User: How can a small helical binder grip a surface that mixes greasy and charged groups? This site, on a SnoaL-like domain-containing protein from Microbulbifer thermotolerans, sets a tryptophan, prolines and leucines beside both acidic and basic side chains.

The target sequence: MRITNEGHKAHLRIESLLHQWAEAVRHNETAAIWRNHHPSARIFDALPPFQYPDVQSYRDNWDSWQPPFIEPPLFEFIDLQIHAGDTVACAHCVLHSKGILKGGRELDDRVRAIFGFIHCEGRWLINHQHISLPVRVESVNEGTSDSRTGAL

The starting minibinder, 92 residues long: SRRRRRRVRRYFRELSRDLRGLRRGGGLTDEQYREAREIADEMEAFVLESPGSIEEAVQEFYERNKATASPSRRKQLGFVSNLFFIIYRDLQ

In silico complex, binder last:
Amino acid sequence: MRITNEGHKAHLRIESLLHQWAEAVRHNETAAIWRNHHPSARIFDALPPFQYPDVQSYRDNWDSWQPPFIEPPLFEFIDLQIHAGDTVACAHCVLHSKGILKGGRELDDRVRAIFGFIHCEGRWLINHQHISLPVRVESVNEGTSDSRTGAL
Amino acid sequence: SRRRRRRVRRYFRELSRDLRGLRRGGGLTDEQYREAREIADEMEAFVLESPGSIEEAVQEFYERNKATASPSRRKQLGFVSNLFFIIYRDLQ
């Protein structure tokens, strides 16, 4: 697909929006974190609950979780790709977050992320955010000596 | 079940260790720590008696207690719940 001047501008705006969002997350600047979210954005996070129907419900959980890092954590996009149309766009990436809490616990997470965007009155707004991890299988710790060499 | 009870107690031991570390490191005030410990103890008791998955039991405890909690307790409830789920995920 050929990238037009308008498509290039939309791509740059969305990239800037996402980097501003990540900067706000690193510093827990709460007003800035939600600045470019549509109020009715549907959010699926990697941890319960099953879904957040709007920004306010997600913000309430975020505000209660304010982890006390010893310094601003790493929070970066890996393999960020943005696909922008005229009125809708999406982006997908891996998010890498890493930091140390006061008390010594390290948080080091890589999660898959998809963002949906809508263009409203000259602005791009996040209207969907989907964070996921693959499901883990409980039988991973089966003994290594019994089934590894057999077809059965 | 007996295995489920052992898993639950392990998760809450790790949570207790993290809460103590946060207090010591200045991440929680003494009052915040006391409230977080009360919530964690109540959550453990609830989860041990609940049928079904540990994840669902913790989420149910959160939802039930959020509705009647003061603003201060609601924040600590959310904090303890989020920290639990990080531990739960990491120990799976």

Reply: It has to cover nonpolar surface without leaving charges stranded. At the start, binder helix 4 lays Phe79, Asn82, Leu83 and Ile86 against target Trp65, while its Arg89 and Asp90 pair with target Asp109 and Arg105. Helices 1 and 3 reach the flanking loops. The structures and outcomes here all come from prediction, with no binding measured.

User: What does Glu55Lys do, in binder helix 3?

Reply: Predicted affinity is about the same. Glu55 rests against target Pro48, whereas the lysine only grazes target Glu138. Reversing the charge yields no salt bridge, and the starting design remains the running best.

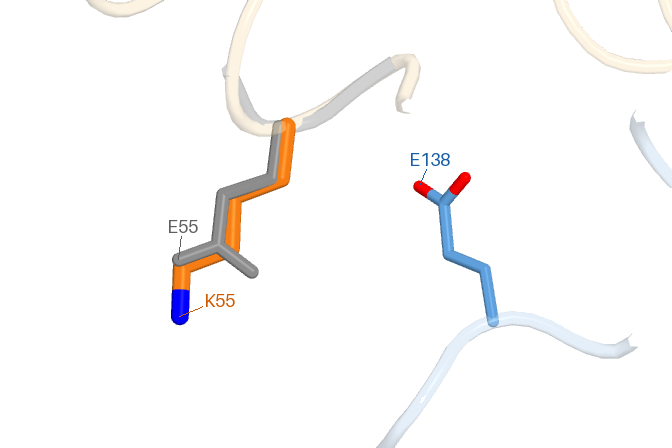
Glu55Lys near target Glu138, with the old binder overlaid on the new pose; old side chains are gray, new ones orange and target residues blue. Here and below, any dashes link polar atoms that lie close in one sampled model; some don't hold up in repeat predictions, and the text doesn't count them.

User: And Arg89Asn, in helix 4?

Reply: This variant has lower predicted affinity and is dropped. The salt bridge to target Asp109 disappears, leaving a backbone hydrogen bond with target Arg136. Asparagine is short and neutral, so it probably cannot replace a long, positive side chain facing a carboxylate.

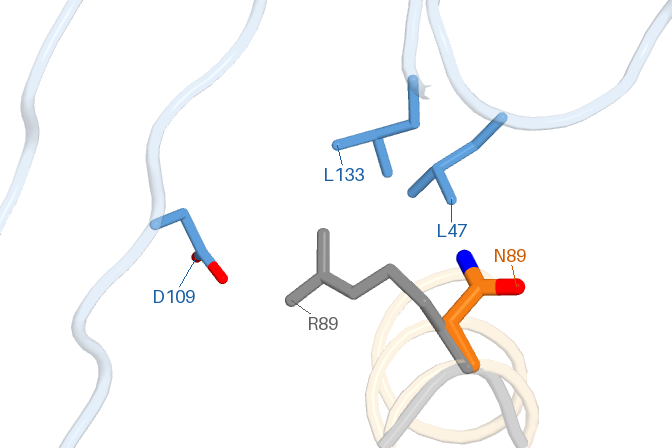
Arg89Asn with target Leu47, Asp109 and Leu133.

User: What about Gln59Ile/Gly78His/Arg89Glu?

Reply: Predicted affinity is far lower, and the swaps are discarded. The binder cannot be placed reliably, so its new contacts are unknown. Beforehand, Gln59 lies against target Pro49, Gly78 skims target Ser64, and Arg89 pairs with target Asp109. Facing that aspartate with another acid could cause repulsion, but the other swaps may share the blame.

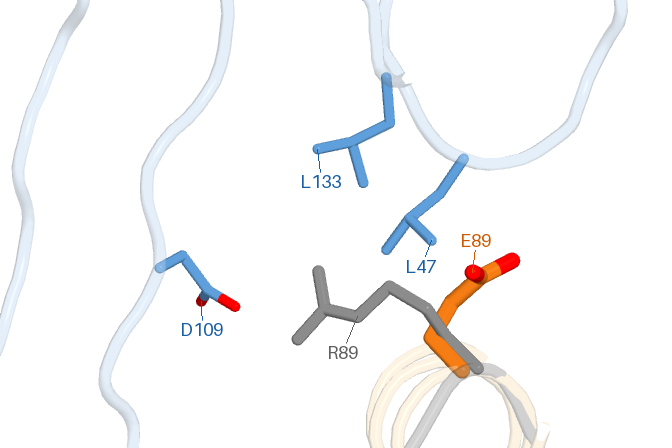
Arg89Glu with target Leu47, Asp109 and Leu133, the variant superimposed on the earlier design's pose.

User: How does Tyr62Lys fare, in helix 3?

Reply: It gives higher predicted affinity and becomes the running best. The tyrosine has no consistent contact with the target, and the lysine just brushes target Asn61. A flexible, polar side chain may suit this edge, though so faint a contact does not really explain the gain.

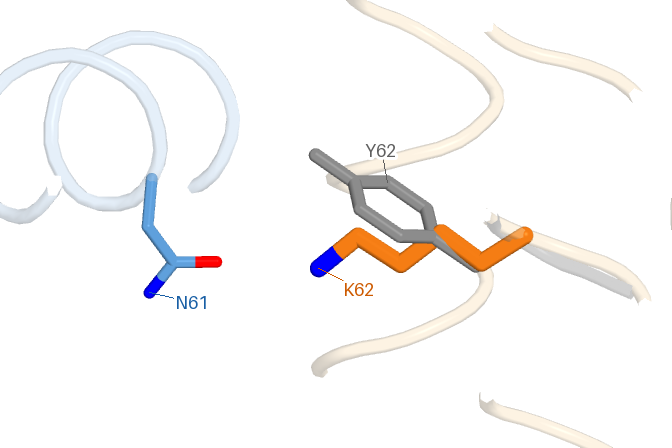
Tyr62Lys beside target Asn61, with the old binder overlaid on the new pose.

User: With Lys62 in place, what does Arg3Leu do?

Reply: Predicted affinity hardly moves. Neither side chain at this early position in helix 1 keeps in touch with the target, so trading charge for grease has little to act on. Arg3 stays.

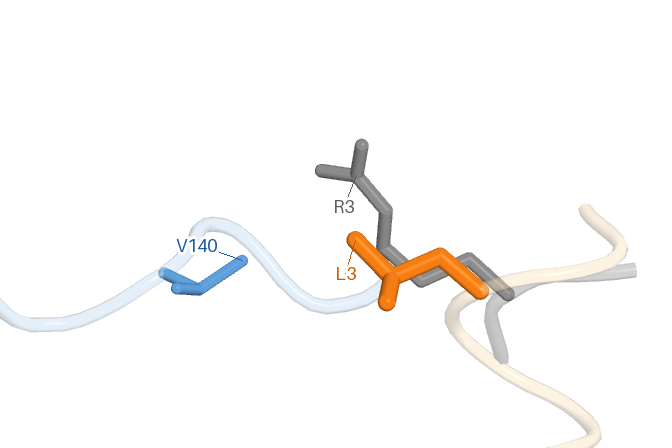
Arg3Leu with target Val140.

User: And Tyr11Arg/Phe79Leu/Arg89Gln?

Reply: The result is much lower predicted affinity, and none of these is kept. No trustworthy arrangement of the complex emerges. In the running best, Tyr11 has no regular target partner, but Phe79 covers target Trp65 and Pro68, and Arg89 pairs with target Asp109. Removing an aromatic contact and a salt bridge together may be too much, although the separate effects cannot be read here.

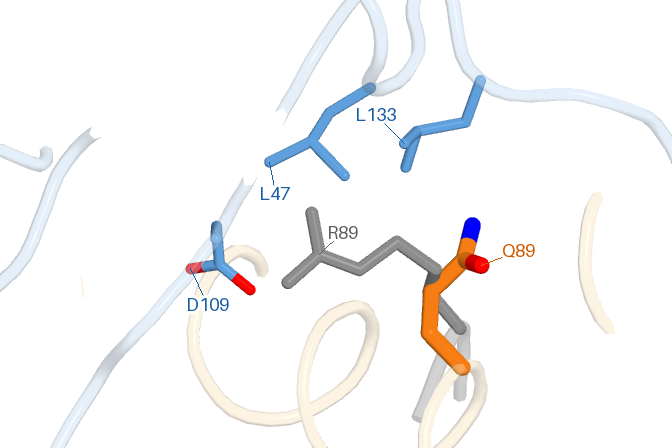
Arg89Gln with target Leu47, Asp109 and Leu133.

User: What happens with Gly21Ala/Leu22Met/Gly25Ala, all in helix 1?

Reply: Predicted affinity is higher, making this the new running best. The glycines only skim the target loop at Lys102 and Gly103, whereas Ala21 sits against Gly103 and Ala25 against Lys102. Met22 takes over the leucine's contact with target Pro68. The binder also repositions, bringing its Lys75 against target Ser64. Alanine adds a methyl group and favors a helix more than glycine does, so a snugger, steadier helix is a plausible explanation, but no single swap can be credited.

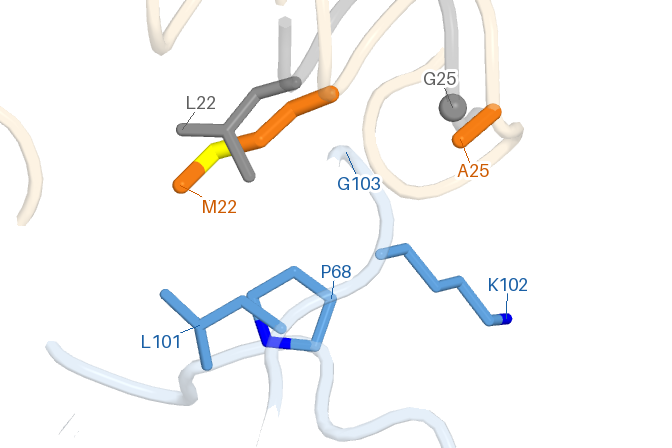
Leu22Met and Gly25Ala with target Pro68, Leu101, Lys102 and Gly103.

User: Building on that, what about Ala25Asp/Gln59Phe/Leu91Gln?

Reply: Predicted affinity comes out lower, so the running best stands. Asp25 touches target Lys102 and Gly103 and hydrogen bonds to the Gly103 backbone. Phe59 covers target Pro49 as well as Pro48, while binder position 91 stays out of contact.

The binder moves, however. It gains links, including a salt bridge from its Glu14 to target Arg105, but binder Lys75, Asn82 and Phe85 lose their contacts with target Ser64, Asn61 and Pro48, respectively. The local gains may come at the expense of how helix 4 sits, though which swap is responsible is unclear.

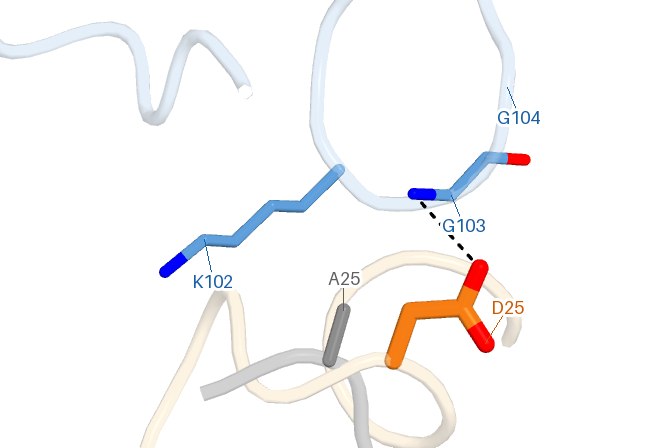
Ala25Asp with target Lys102, Gly103 and Gly104.

User: What does Asp90Ala do, in helix 4?

Reply: It lowers predicted affinity and is not adopted. Asp90 forms a salt bridge with target Arg105, while alanine makes no lasting contact. As the binder resettles, its Glu14 pairs with Arg105, but its Asn82 and Gln92 lose hydrogen bonds to target Asn61 and Arg136. An acid supplied from helix 1 apparently does not make up for the one removed from helix 4.

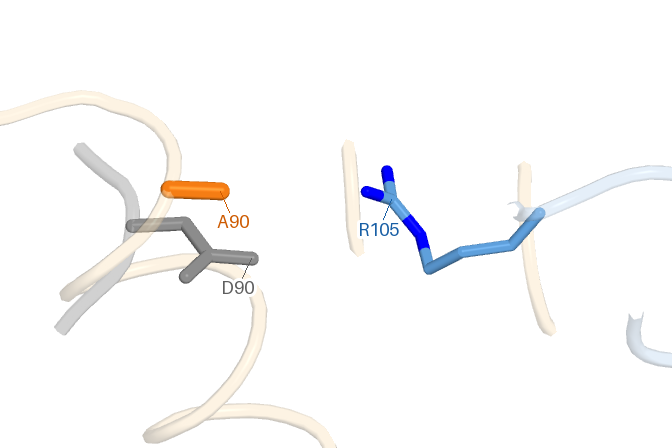
Asp90Ala with target Arg105.

User: And Phe79Leu by itself?

Reply: Here predicted affinity is lower, and Phe79 stays. Leucine still touches target Trp65, but the binder shifts and its Lys75 leaves target Ser64. A flat aromatic ring probably fits the tryptophan's surroundings better than a smaller, branched side chain. Binder Lys62 gains a hydrogen bond to target Asn61, which does not rescue the variant.

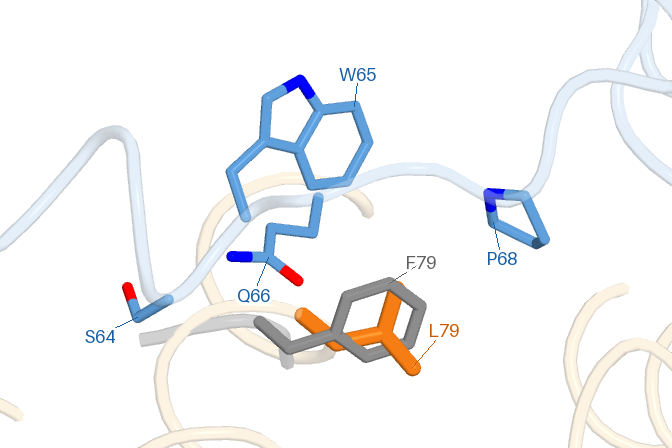
Phe79Leu with target Ser64, Trp65, Gln66 and Pro68.

User: How about Phe85Val/Ile86Leu/Arg89Ile, along helix 4?

Reply: This set leaves predicted affinity far lower and is set aside. Val85 touches target Leu47 in place of Pro48. Leu86 keeps target Leu107 but exchanges Trp65 for Pro67. Ile89 lies against target Leu47, Leu133 and Asp109, without the arginine's salt bridge. The displaced binder also loses its contacts with target Ser64 and Asn61 through Lys75 and Asn82. Putting grease beside an unpaired carboxylate is likely costly, and so may be leaving the tryptophan, but these effects are entangled.

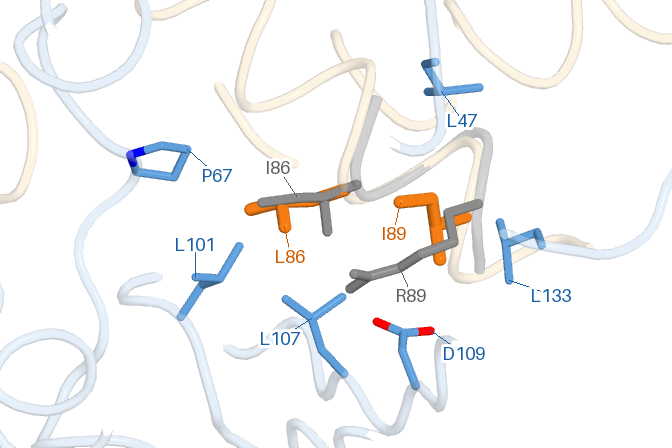
Arg89Ile and Ile86Leu with target Leu47, Pro67, Leu101, Leu107, Asp109 and Leu133, the old binder overlaid on the new pose.

User: What does Phe79Tyr give?

Reply: Lower predicted affinity, so phenylalanine is retained. Tyrosine keeps target Trp65, reaches target Pro67 and forms a backbone-to-backbone hydrogen bond with target Ser64. Yet the binder moves and its Lys75 again comes away from Ser64. With both leucine and tyrosine falling short, the position seems to favor phenylalanine's particular shape and nonpolar ring.

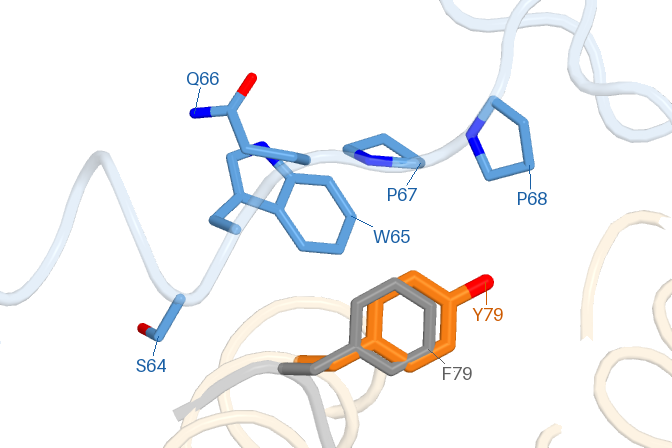
Phe79Tyr with target Ser64, Trp65, Gln66, Pro67 and Pro68.

User: And Gln59Met, in helix 3?

Reply: Predicted affinity is essentially unchanged. Glutamine touches target Pro48, and methionine extends to Pro49 as well, while a shift lets binder Lys62 hydrogen bond to target Asn61. Covering more of these prolines brings no clear benefit, and Gln59 remains.

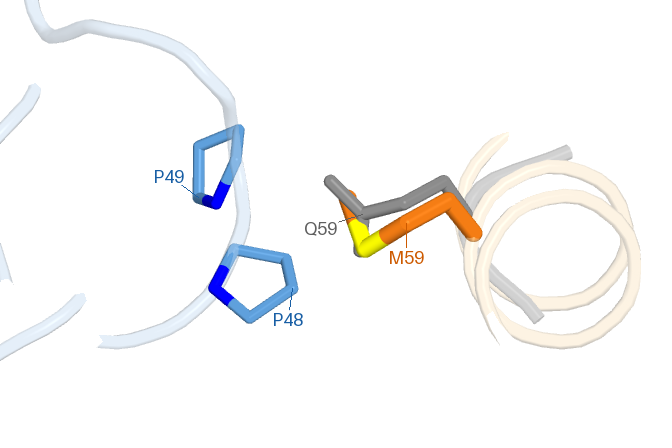
Gln59Met with target Pro48 and Pro49.

User: What comes of Glu35Leu/Glu55Gln/Tyr88Met?

Reply: The variant is about level in predicted affinity, and the running best holds. Binder positions 35, in helix 2, and 88, in helix 4, have no persistent target contact before or after. Gln55 meets target Pro48 as the glutamate does, suggesting that this contact needs no charge. Binder Asn82 loses its hydrogen bond to target Asn61 as the binder adjusts, so that bond appears dispensable here.

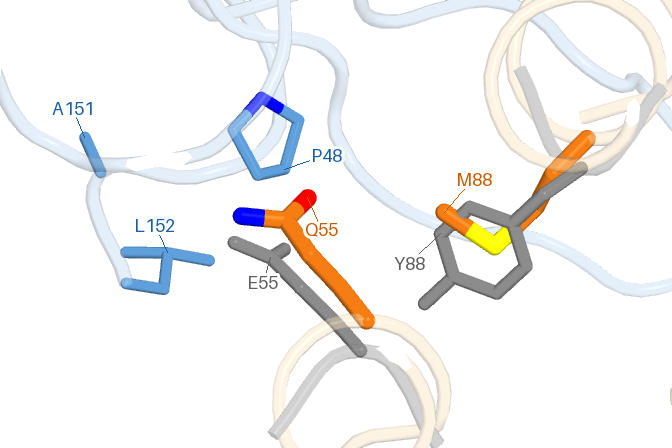
Glu55Gln and Tyr88Met with target Pro48, Ala151 and Leu152.

User: What about Ile87Arg, in helix 4?

Reply: Predicted affinity is sharply lower, and Ile87 is kept. The isoleucine only grazes target Arg105, but arginine brings a second positive charge close to it. The binder moves, and its Asp18, Gln59 and Asn82 lose their close fit with target Arg105, contact with Pro48 and hydrogen bond to Asn61, respectively. Repulsion is the likely cause: even a marginal position can matter when it sits beside a charge.

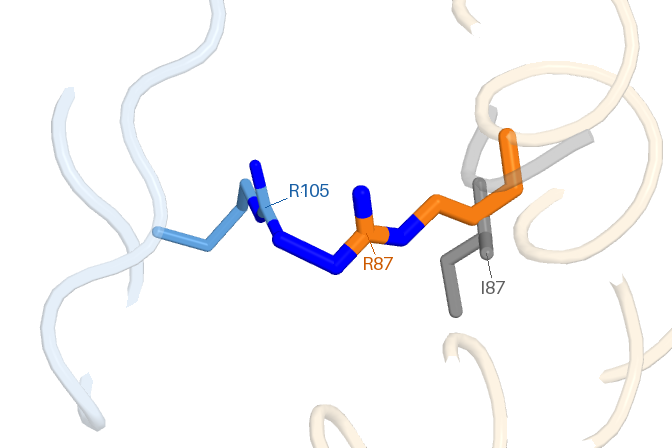
Ile87Arg with target Arg105.

User: And Arg7Phe, in helix 1?

Reply: There is no appreciable difference in predicted affinity. Arg7 lies against target Ser147, whereas phenylalanine meets target Val140 and Asn141, and a shift brings binder Phe79 against target Gln66. One contact near the target's C-terminus seems about as good as another, so Arg7 stays.

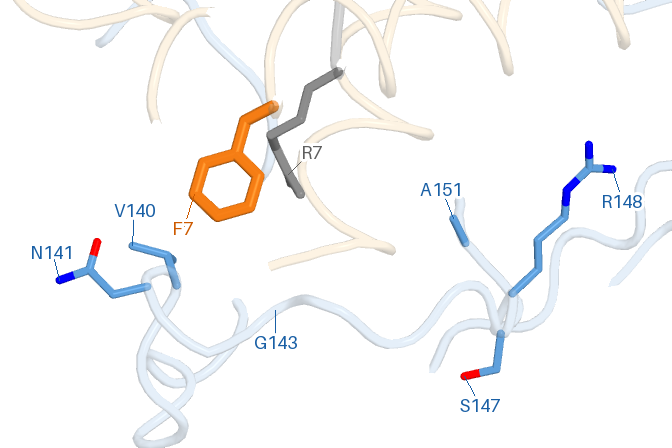
Arg7Phe with target Val140, Asn141, Gly143, Ser147, Arg148 and Ala151.

User: Which design comes out best overall?

Reply: The one carrying Gly21Ala/Leu22Met/Gly25Ala/Tyr62Lys. Its predicted affinity is far higher than the starting design's, and its interface is modelled with confidence.

Its sequence: SRRRRRRVRRYFRELSRDLRAMRRAGGLTDEQYREAREIADEMEAFVLESPGSIEEAVQEFKERNKATASPSRRKQLGFVSNLFFIIYRDLQ

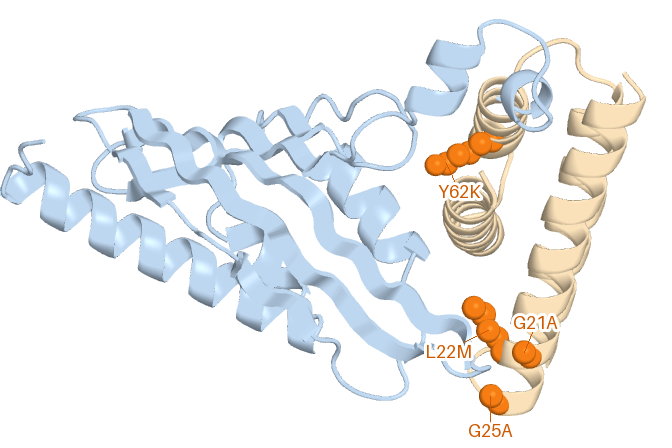
The whole final complex, with the target pale blue, the binder pale orange and side chains that differ from the start shown as orange spheres.

User: So what does this target want from a binder?

Reply: The predictions favor a helix with a nonpolar face against target Trp65 and matched charges further along. On the binder, that means Phe79, preferred over leucine and tyrosine, with Leu83 and Ile86 beside the tryptophan and Phe85 on target Pro48, though those three are not tested singly. Binder position 89 favors a long, positive side chain for target Asp109. Position 90 favors an acid for target Arg105, which binder Asp18 also engages.

At the edges, the favored binder has lysine at 62 and, as a set, small alanines at 21 and 25 against the target's Lys102–Gly103 loop with methionine at 22 on target Pro68. Binder positions 3, 7, 55 and 59 tolerate some change. The predictions argue against removing either helix 4 salt bridge, placing a positive charge at binder position 87 beside target Arg105, or assuming that an added contact helps when the rest of the interface has to move to accommodate it.